# Shaping a minibinder against an Acidaminococcus helix-turn-helix regulator

The surface covered by this binder ran from the target's N-terminal loop, across a neighboring helical patch, to its C-terminal tail. The target was a helix-turn-helix transcriptional regulator from Acidaminococcus, and the binder an 89-residue miniprotein. However believable they seem, all structures and binding effects here were computed, and none was measured.

Target sequence: MGITFSVDMEKVYKLTQEKFWTTAELGRKAHLSQATIFSLKAKRRNASMLTVRKLAAALDVSPAEIIEK

Starting binder: SWTPEDVRVLLELALKQNPGIKRNVKDLDEYKDAAVEAVMSAETRDEIKEAARKIGRKYVKSPRAADDLAEFLVDLHAEKKEAEAEAAQ

Backbone model:
Amino acid sequence: MGITFSVDMEKVYKLTQEKFWTTAELGRKAHLSQATIFSLKAKRRNASMLTVRKLAAALDVSPAEIIEK
Amino acid sequence: SWTPEDVRVLLELALKQNPGIKRNVKDLDEYKDAAVEAVMSAETRDEIKEAARKIGRKYVKSPRAADDLAEFLVDLHAEKKEAEAEAAQ
């Protein structure tokens, strides 16, 4: 399906909690559905660069910080 | 704002995490240098799209992998431009 990334969702959730956000608020800020967020957390799918960008922008971090190494 | 190293790190992560695509890249270090330069120098979406297509023809064995990498470079360029726009505000 093209270039995708395994997202470090533990770090994503930690950053979300540090902002005092629910996962619903993360979804609103990142313009992502809850289904997408839960699928990434469960590792049922990888993320496109666009999805990574949306998460990183919402959390005010660089995309590289939330991609698994 | 994004530096060439920022772009290179993301490209390297993309290739590492997509080994089926990475296996289709010839002269990997030269490919990465050309791709980073294209993302950093292009001004418009059409410019990066054309540059990425030319790079794909030169360095990527599979048309499908070349299309996937070209789409990725267009996406990286868009992210770089978004970051520049946010810094300007």

Each step introduced mutations into the baseline, the best design up to that point.

## The surface around the target's N-terminal loop

The first step put leucine in place of Ala14, a residue in the binder's first helix that rested against target Phe5. Predicted recognition of the target was far poorer than in the baseline. No reliable binding arrangement emerged, possibly because the site lacked room for leucine.

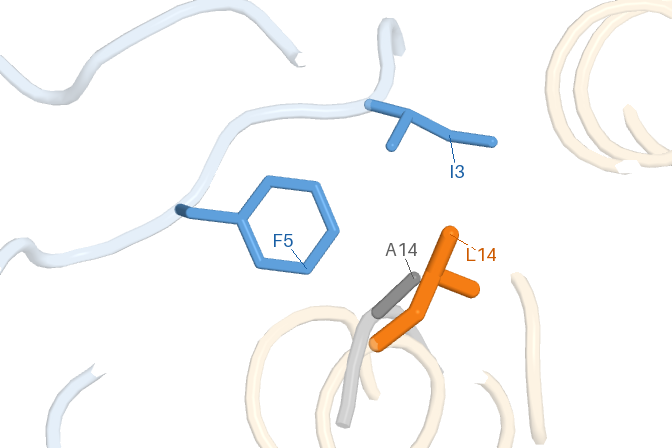
Leucine (orange) in place of Ala14 (gray), with target Ile3 and Phe5 in blue. The close-ups each come from a single predicted structure, whose polar contacts are dashed; some don't hold up in repeat predictions, and the text doesn't count them.

Next came phenylalanine in place of Ala14, again opposite target Phe5. The computed affinity, set against the baseline, came out far behind, and the binder could not be placed with confidence. Aromatic rings can pack well together, but only where there is space, which this position seemed to lack.

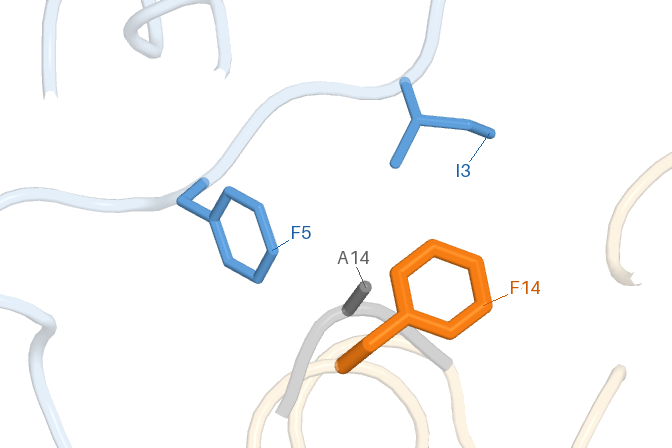
Phenylalanine in place of Ala14, with target Ile3 and Phe5.

The binder was then changed by valine in place of Ala14, glutamate in place of Asp68 and leucine in place of Phe72. Ala14 had touched target Phe5, while from the fifth helix Asp68 had met Gly2, and Phe72 both Ile3 and Phe5. What followed for predicted binding was severe impairment, with no dependable complex. Crowding at position 14 or lost aromatic packing could have contributed.

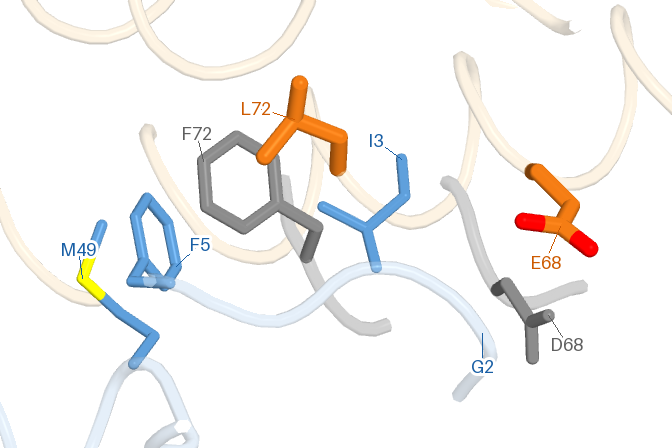
Leucine in place of Phe72 and glutamate in place of Asp68, with target Gly2, Ile3, Phe5 and Met49.

With histidine in place of Asp68, the neighbor of target Gly2, modelled recognition was about equal to the baseline's. Histidine kept that contact and hydrogen-bonded to the backbone of target Met1. A bond to a presumably mobile chain end may be worth little, and the mutation was not kept.

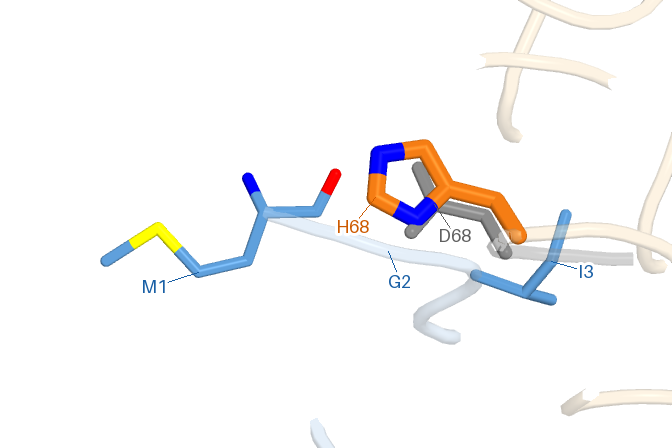
Histidine in place of Asp68, with target Met1, Gly2 and Ile3.

## The target's helical patch and its surroundings

The next step combined isoleucine in place of Leu10, tyrosine in place of Ala14 and serine in place of Ala42. Leu10 had lain against target Pro63 and Ala64, and Ala14 against Phe5, while Ala42, in a binder loop, had no lasting contact. Predicted affinity fell far behind the baseline. The complex was poorly defined, and earlier steps made the bulky tyrosine a suspect.

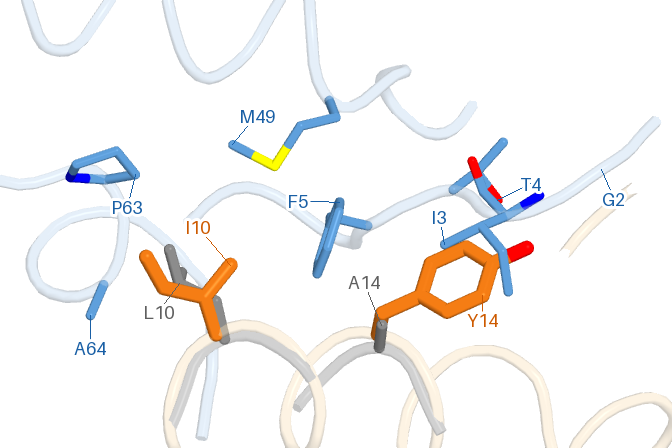
Isoleucine in place of Leu10 and tyrosine in place of Ala14, overlaid on the earlier design's pose, with target residues including Phe5, Pro63 and Ala64.

Isoleucine in place of Leu10, beside target Pro63 and Ala64, was then paired with lysine in place of Gln17. That first-helix glutamine had touched target Phe5 and Ser6 and hydrogen-bonded to the backbones of Ser6 and Glu68. A large loss of computed binding followed, with no trustworthy placement. Lysine may have disrupted those bonds, or isoleucine's branching may have fitted badly.

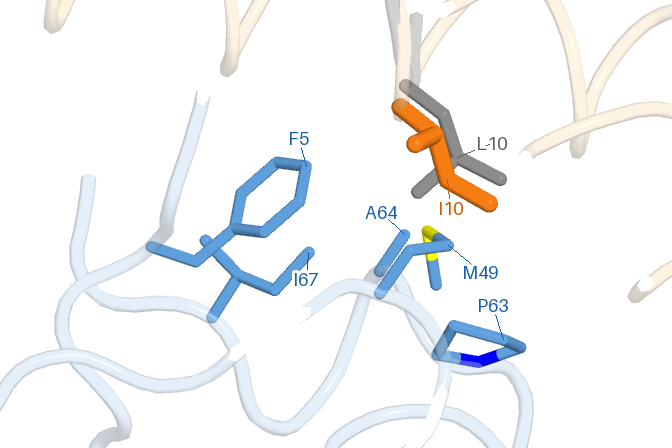
Isoleucine in place of Leu10, with target Phe5, Met49, Pro63, Ala64 and Ile67.

In the variant with glutamate in place of Leu10, which had covered target Pro63 and Ala64, expected recognition roughly matched the baseline, and leucine stayed. Glutamate only grazed Pro63. Binder Gln17 traded packing against target Ser6 for Ile67, and binder Lys16 lost its bond to the backbone of target Lys69. Leucine's hydrophobic contact therefore appeared dispensable.

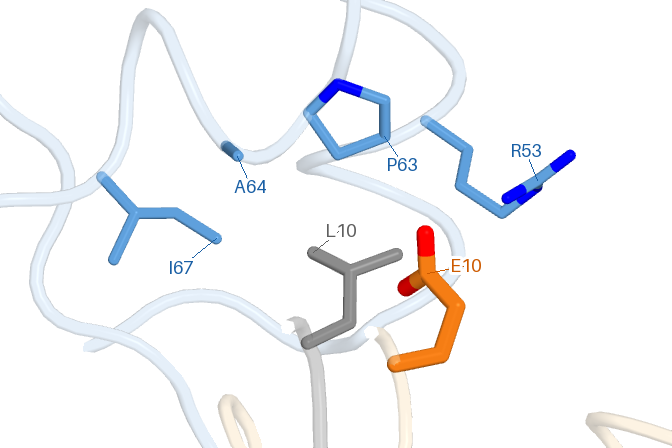
Glutamate in place of Leu10, with target Arg53, Pro63, Ala64 and Ile67.

The fifth helix next received asparagine in place of Phe72, lysine in place of Glu79 and arginine in place of Glu82. Phe72 had covered target Ile3 and Phe5, Glu79 had formed a salt bridge with target Arg53, and Glu82 had brushed that arginine. Modelled affinity came out far behind, without a credible complex. Charge repulsion near Arg53 and loss of the aromatic ring were both plausible causes.

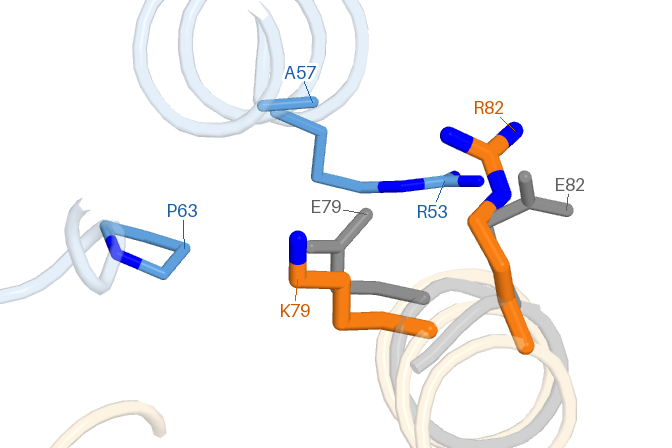
Lysine in place of Glu79 and arginine in place of Glu82, with target Arg53, Ala57 and Pro63.

The same helix was changed by lysine in place of Ala70, which had no persistent target contact. Essentially no net effect on binding was predicted. Lysine did not engage the target either, probably because the position lay outside the interface, and it was not retained.

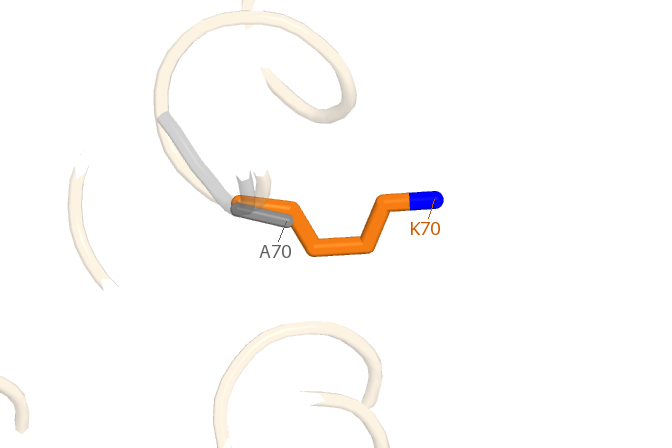
Lysine in place of Ala70, with no target residue near enough to show.

Another variant carried aspartate in place of Ala14, opposite target Phe5, and tyrosine in place of Glu79, the partner of target Arg53. Computed recognition was far poorer than in the baseline, and the binder's position was uncertain. Burying a charge against Phe5 would likely be costly, though tyrosine's share remained unknown.

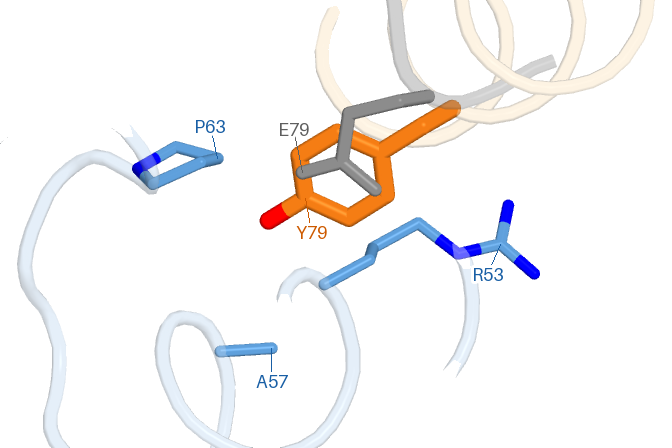
Tyrosine in place of Glu79, overlaid on the earlier design's pose, with target Arg53, Ala57 and Pro63.

## Where the target's two ends meet

Alanine in place of Leu13 shortened a first-helix side chain that had touched target Ala64, Ile67 and Lys69. Predicted affinity came out about even, so the baseline stood. Alanine contacted target Phe5, binder Trp2 reached target Met49 and Arg53, and binder Asp6 hydrogen-bonded to target Ser62. These gains may have offset the missing leucine and contacts lost by binder Leu10, Gln17 and Asn18.

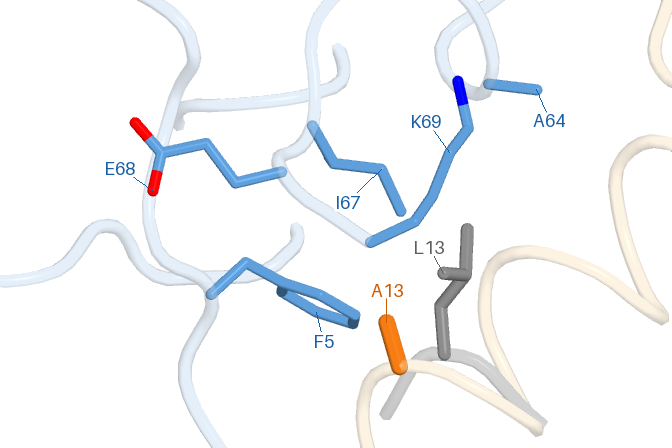
Alanine in place of Leu13, with target Phe5, Ala64, Ile67, Glu68 and Lys69.

The binder then took proline in place of Ala14 and glutamate in place of both Asp33 and Asp68. Ala14 and Asp68 had touched target Phe5 and Gly2 respectively, while Asp33, in the third helix, had no regular partner on the target. Predicted binding was greatly impaired, and no convincing arrangement was found. Proline may have distorted the first helix, although it was not tested alone.

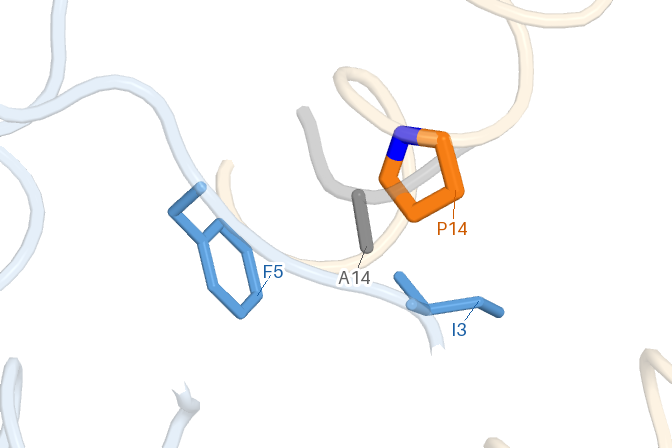
Proline in place of Ala14, with target Ile3 and Phe5.

The following step put aspartate in place of Gln17 and threonine in place of Ile21. Gln17 had engaged target Phe5, Ser6 and Glu68, and Ile21, in the second helix, had leaned on target Ile3. Modelled recognition was greatly improved, and this variant became the baseline.

Asp17 kept the Phe5 and Ser6 contacts, including the Ser6 backbone bond, and Thr21 still met Ile3. Binder Lys16 moved its hydrogen bond from the backbone of target Lys69 to that of Glu68, while binder Leu13 gained target Phe5 and binder Asp68 gained target Ile3. The smaller side chains may have allowed a closer fit, but neither could be credited separately.

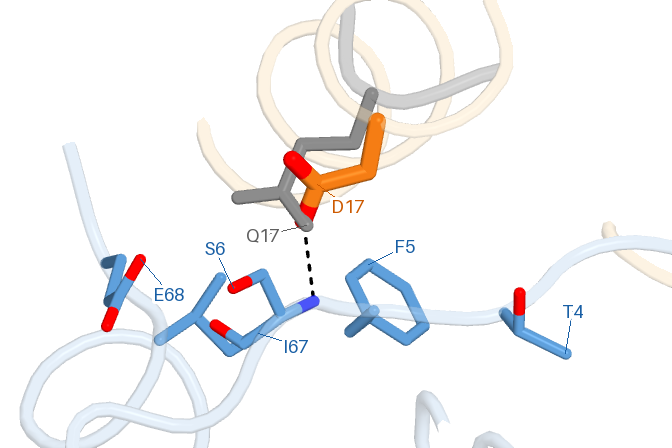
Aspartate in place of Gln17, with target Thr4, Phe5, Ser6, Ile67 and Glu68.

Isoleucine in place of Lys16, which had held target Glu68 and Lys69, was combined with serine in place of Thr21, the neighbor of target Ile3. Computed affinity came out far behind the new baseline. Ile16 made no lasting contact, and Ser21 scarcely reached Ile3. Although binder Leu69 picked up Ile3, binder Leu13 lost target Phe5 and binder Glu82 lost a salt bridge to target Arg53. The grip on both target ends had probably loosened.

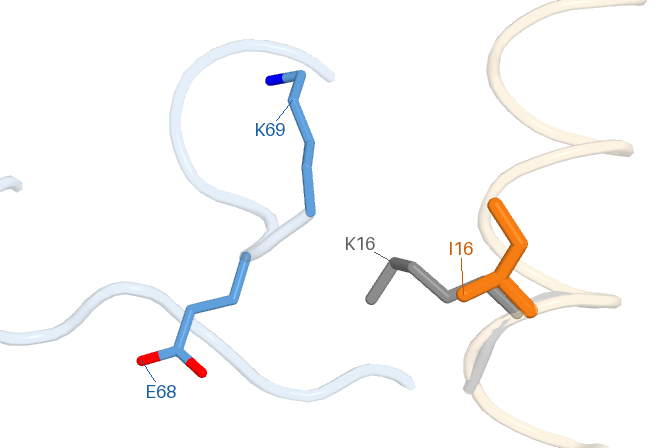
Isoleucine in place of Lys16, with target Glu68 and Lys69.

## The patches at target Ala64 and Met49

The binder was next changed by phenylalanine in place of Trp2, glutamate in place of Val9 and glutamate in place of Asp75. Val9, in the first helix, had skimmed target Ala64, while Trp2 in the opening loop and Asp75 in the fifth helix had no stable contacts. Enhanced binding was predicted, and all three mutations were carried forward. Glu9 settled against Ala64, Glu75 just reached target Met49, and Phe2 remained unengaged. The glutamates' longer reach may have helped, though no mutation was isolated.

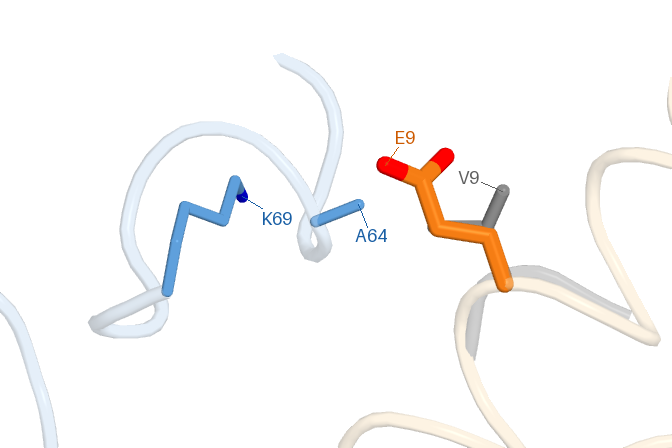
Glutamate in place of Val9, with target Ala64 and Lys69.

With methionine in place of Glu79, the salt-bridge partner of target Arg53, expected recognition improved over the baseline, and the mutation was adopted. Met79 lay against both Arg53 and target Met49. A flexible nonpolar chain can nestle between methionine and the hydrocarbon stem of arginine, which apparently outweighed the lost charge pair.

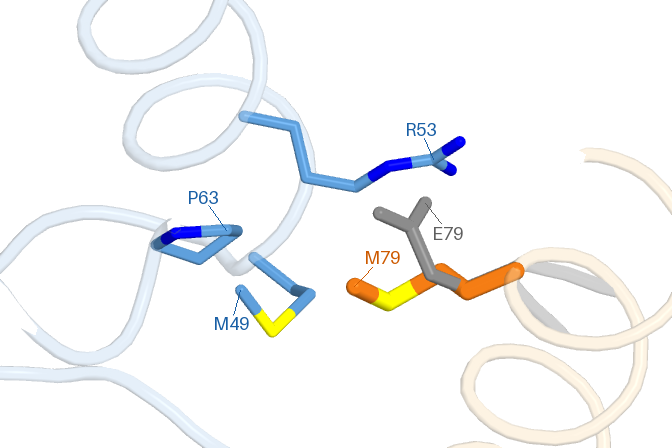
Methionine in place of Glu79, with target Met49, Arg53 and Pro63.

## The backbone of the target's terminal loops

Phenylalanine in place of Lys16 came together with lysine in place of Glu75. Lys16 had bonded to the backbone of target Glu68 and touched Lys69, and Glu75 by then rested on target Met49. Predicted affinity trailed the baseline by far. Phe16 retained only the Lys69 contact, Lys75 disengaged, and binder Leu13 lost target Phe5. As with isoleucine at position 16, the missing hydrogen bond was a likely but unproven cause.

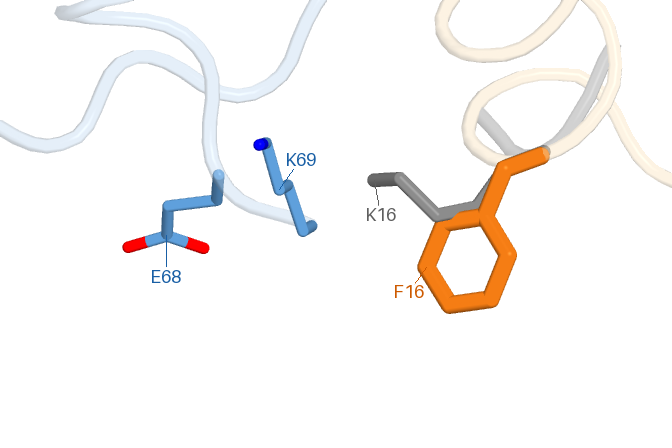
Phenylalanine in place of Lys16, with target Glu68 and Lys69.

The loop after the binder's first helix was changed by tyrosine in place of Asn18, which had touched target Ile3 and hydrogen-bonded to the backbone of Thr4. Severe impairment of computed binding followed. Tyrosine kept Ile3 but lost the bond, binder Lys16 lost its bond to target Glu68, and binder Asp17 no longer packed against target Phe5 and Ser6. The large ring probably unsettled this whole cluster.

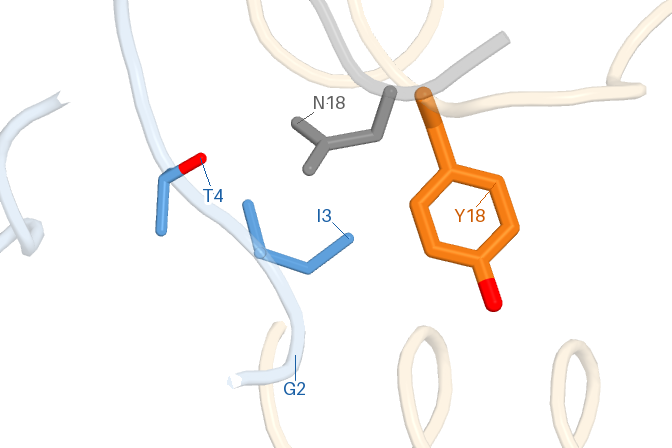
Tyrosine in place of Asn18, with target Gly2, Ile3 and Thr4.

## The interface as a whole

The best design, predicted to bind far better than the start, carried phenylalanine in place of Trp2, glutamate in place of Val9 and Asp75, aspartate in place of Gln17, threonine in place of Ile21 and methionine in place of Glu79.

Final binder: SFTPEDVRELLELALKDNPGTKRNVKDLDEYKDAAVEAVMSAETRDEIKEAARKIGRKYVKSPRAADDLAEFLVELHAMKKEAEAEAAQ

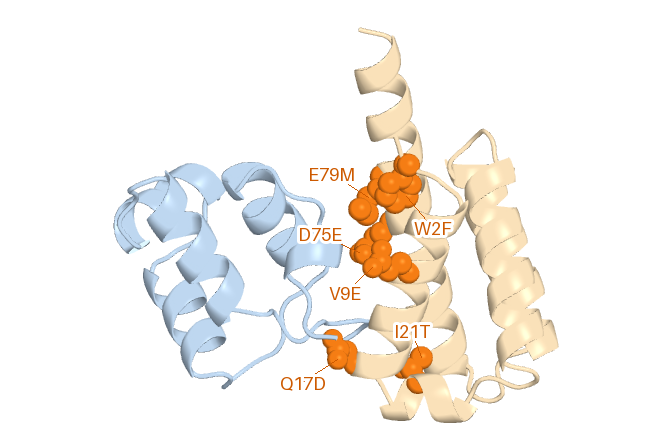
The final complex, with the target pale blue, the binder pale orange and side chains that differ from the start as orange spheres.

The predictions favored a binder that covered target Ile3 and Phe5 with nonpolar groups, including a small alanine at position 14 and the ring of Phe72, although that ring was never replaced alone. Around this center they favored polar side chains that bonded to the target's backbone: Lys16 to Glu68, Asp17 (introduced with Thr21) to Ser6, and Asn18 to Thr4. Over target Met49 and Arg53 they preferred methionine to glutamate at position 79, while binder Glu82 and Glu9 formed salt bridges with target Arg53 and Lys69.

Binder positions 10, 13, 68 and 70 each tolerated the single mutation tried. The predictions argued against anything larger than alanine at 14 and a bulky ring at 18. With less certainty, since these changes came in combinations, they also disfavored nonpolar residues at 16 and positive charges at 17, 75, 79 and 82.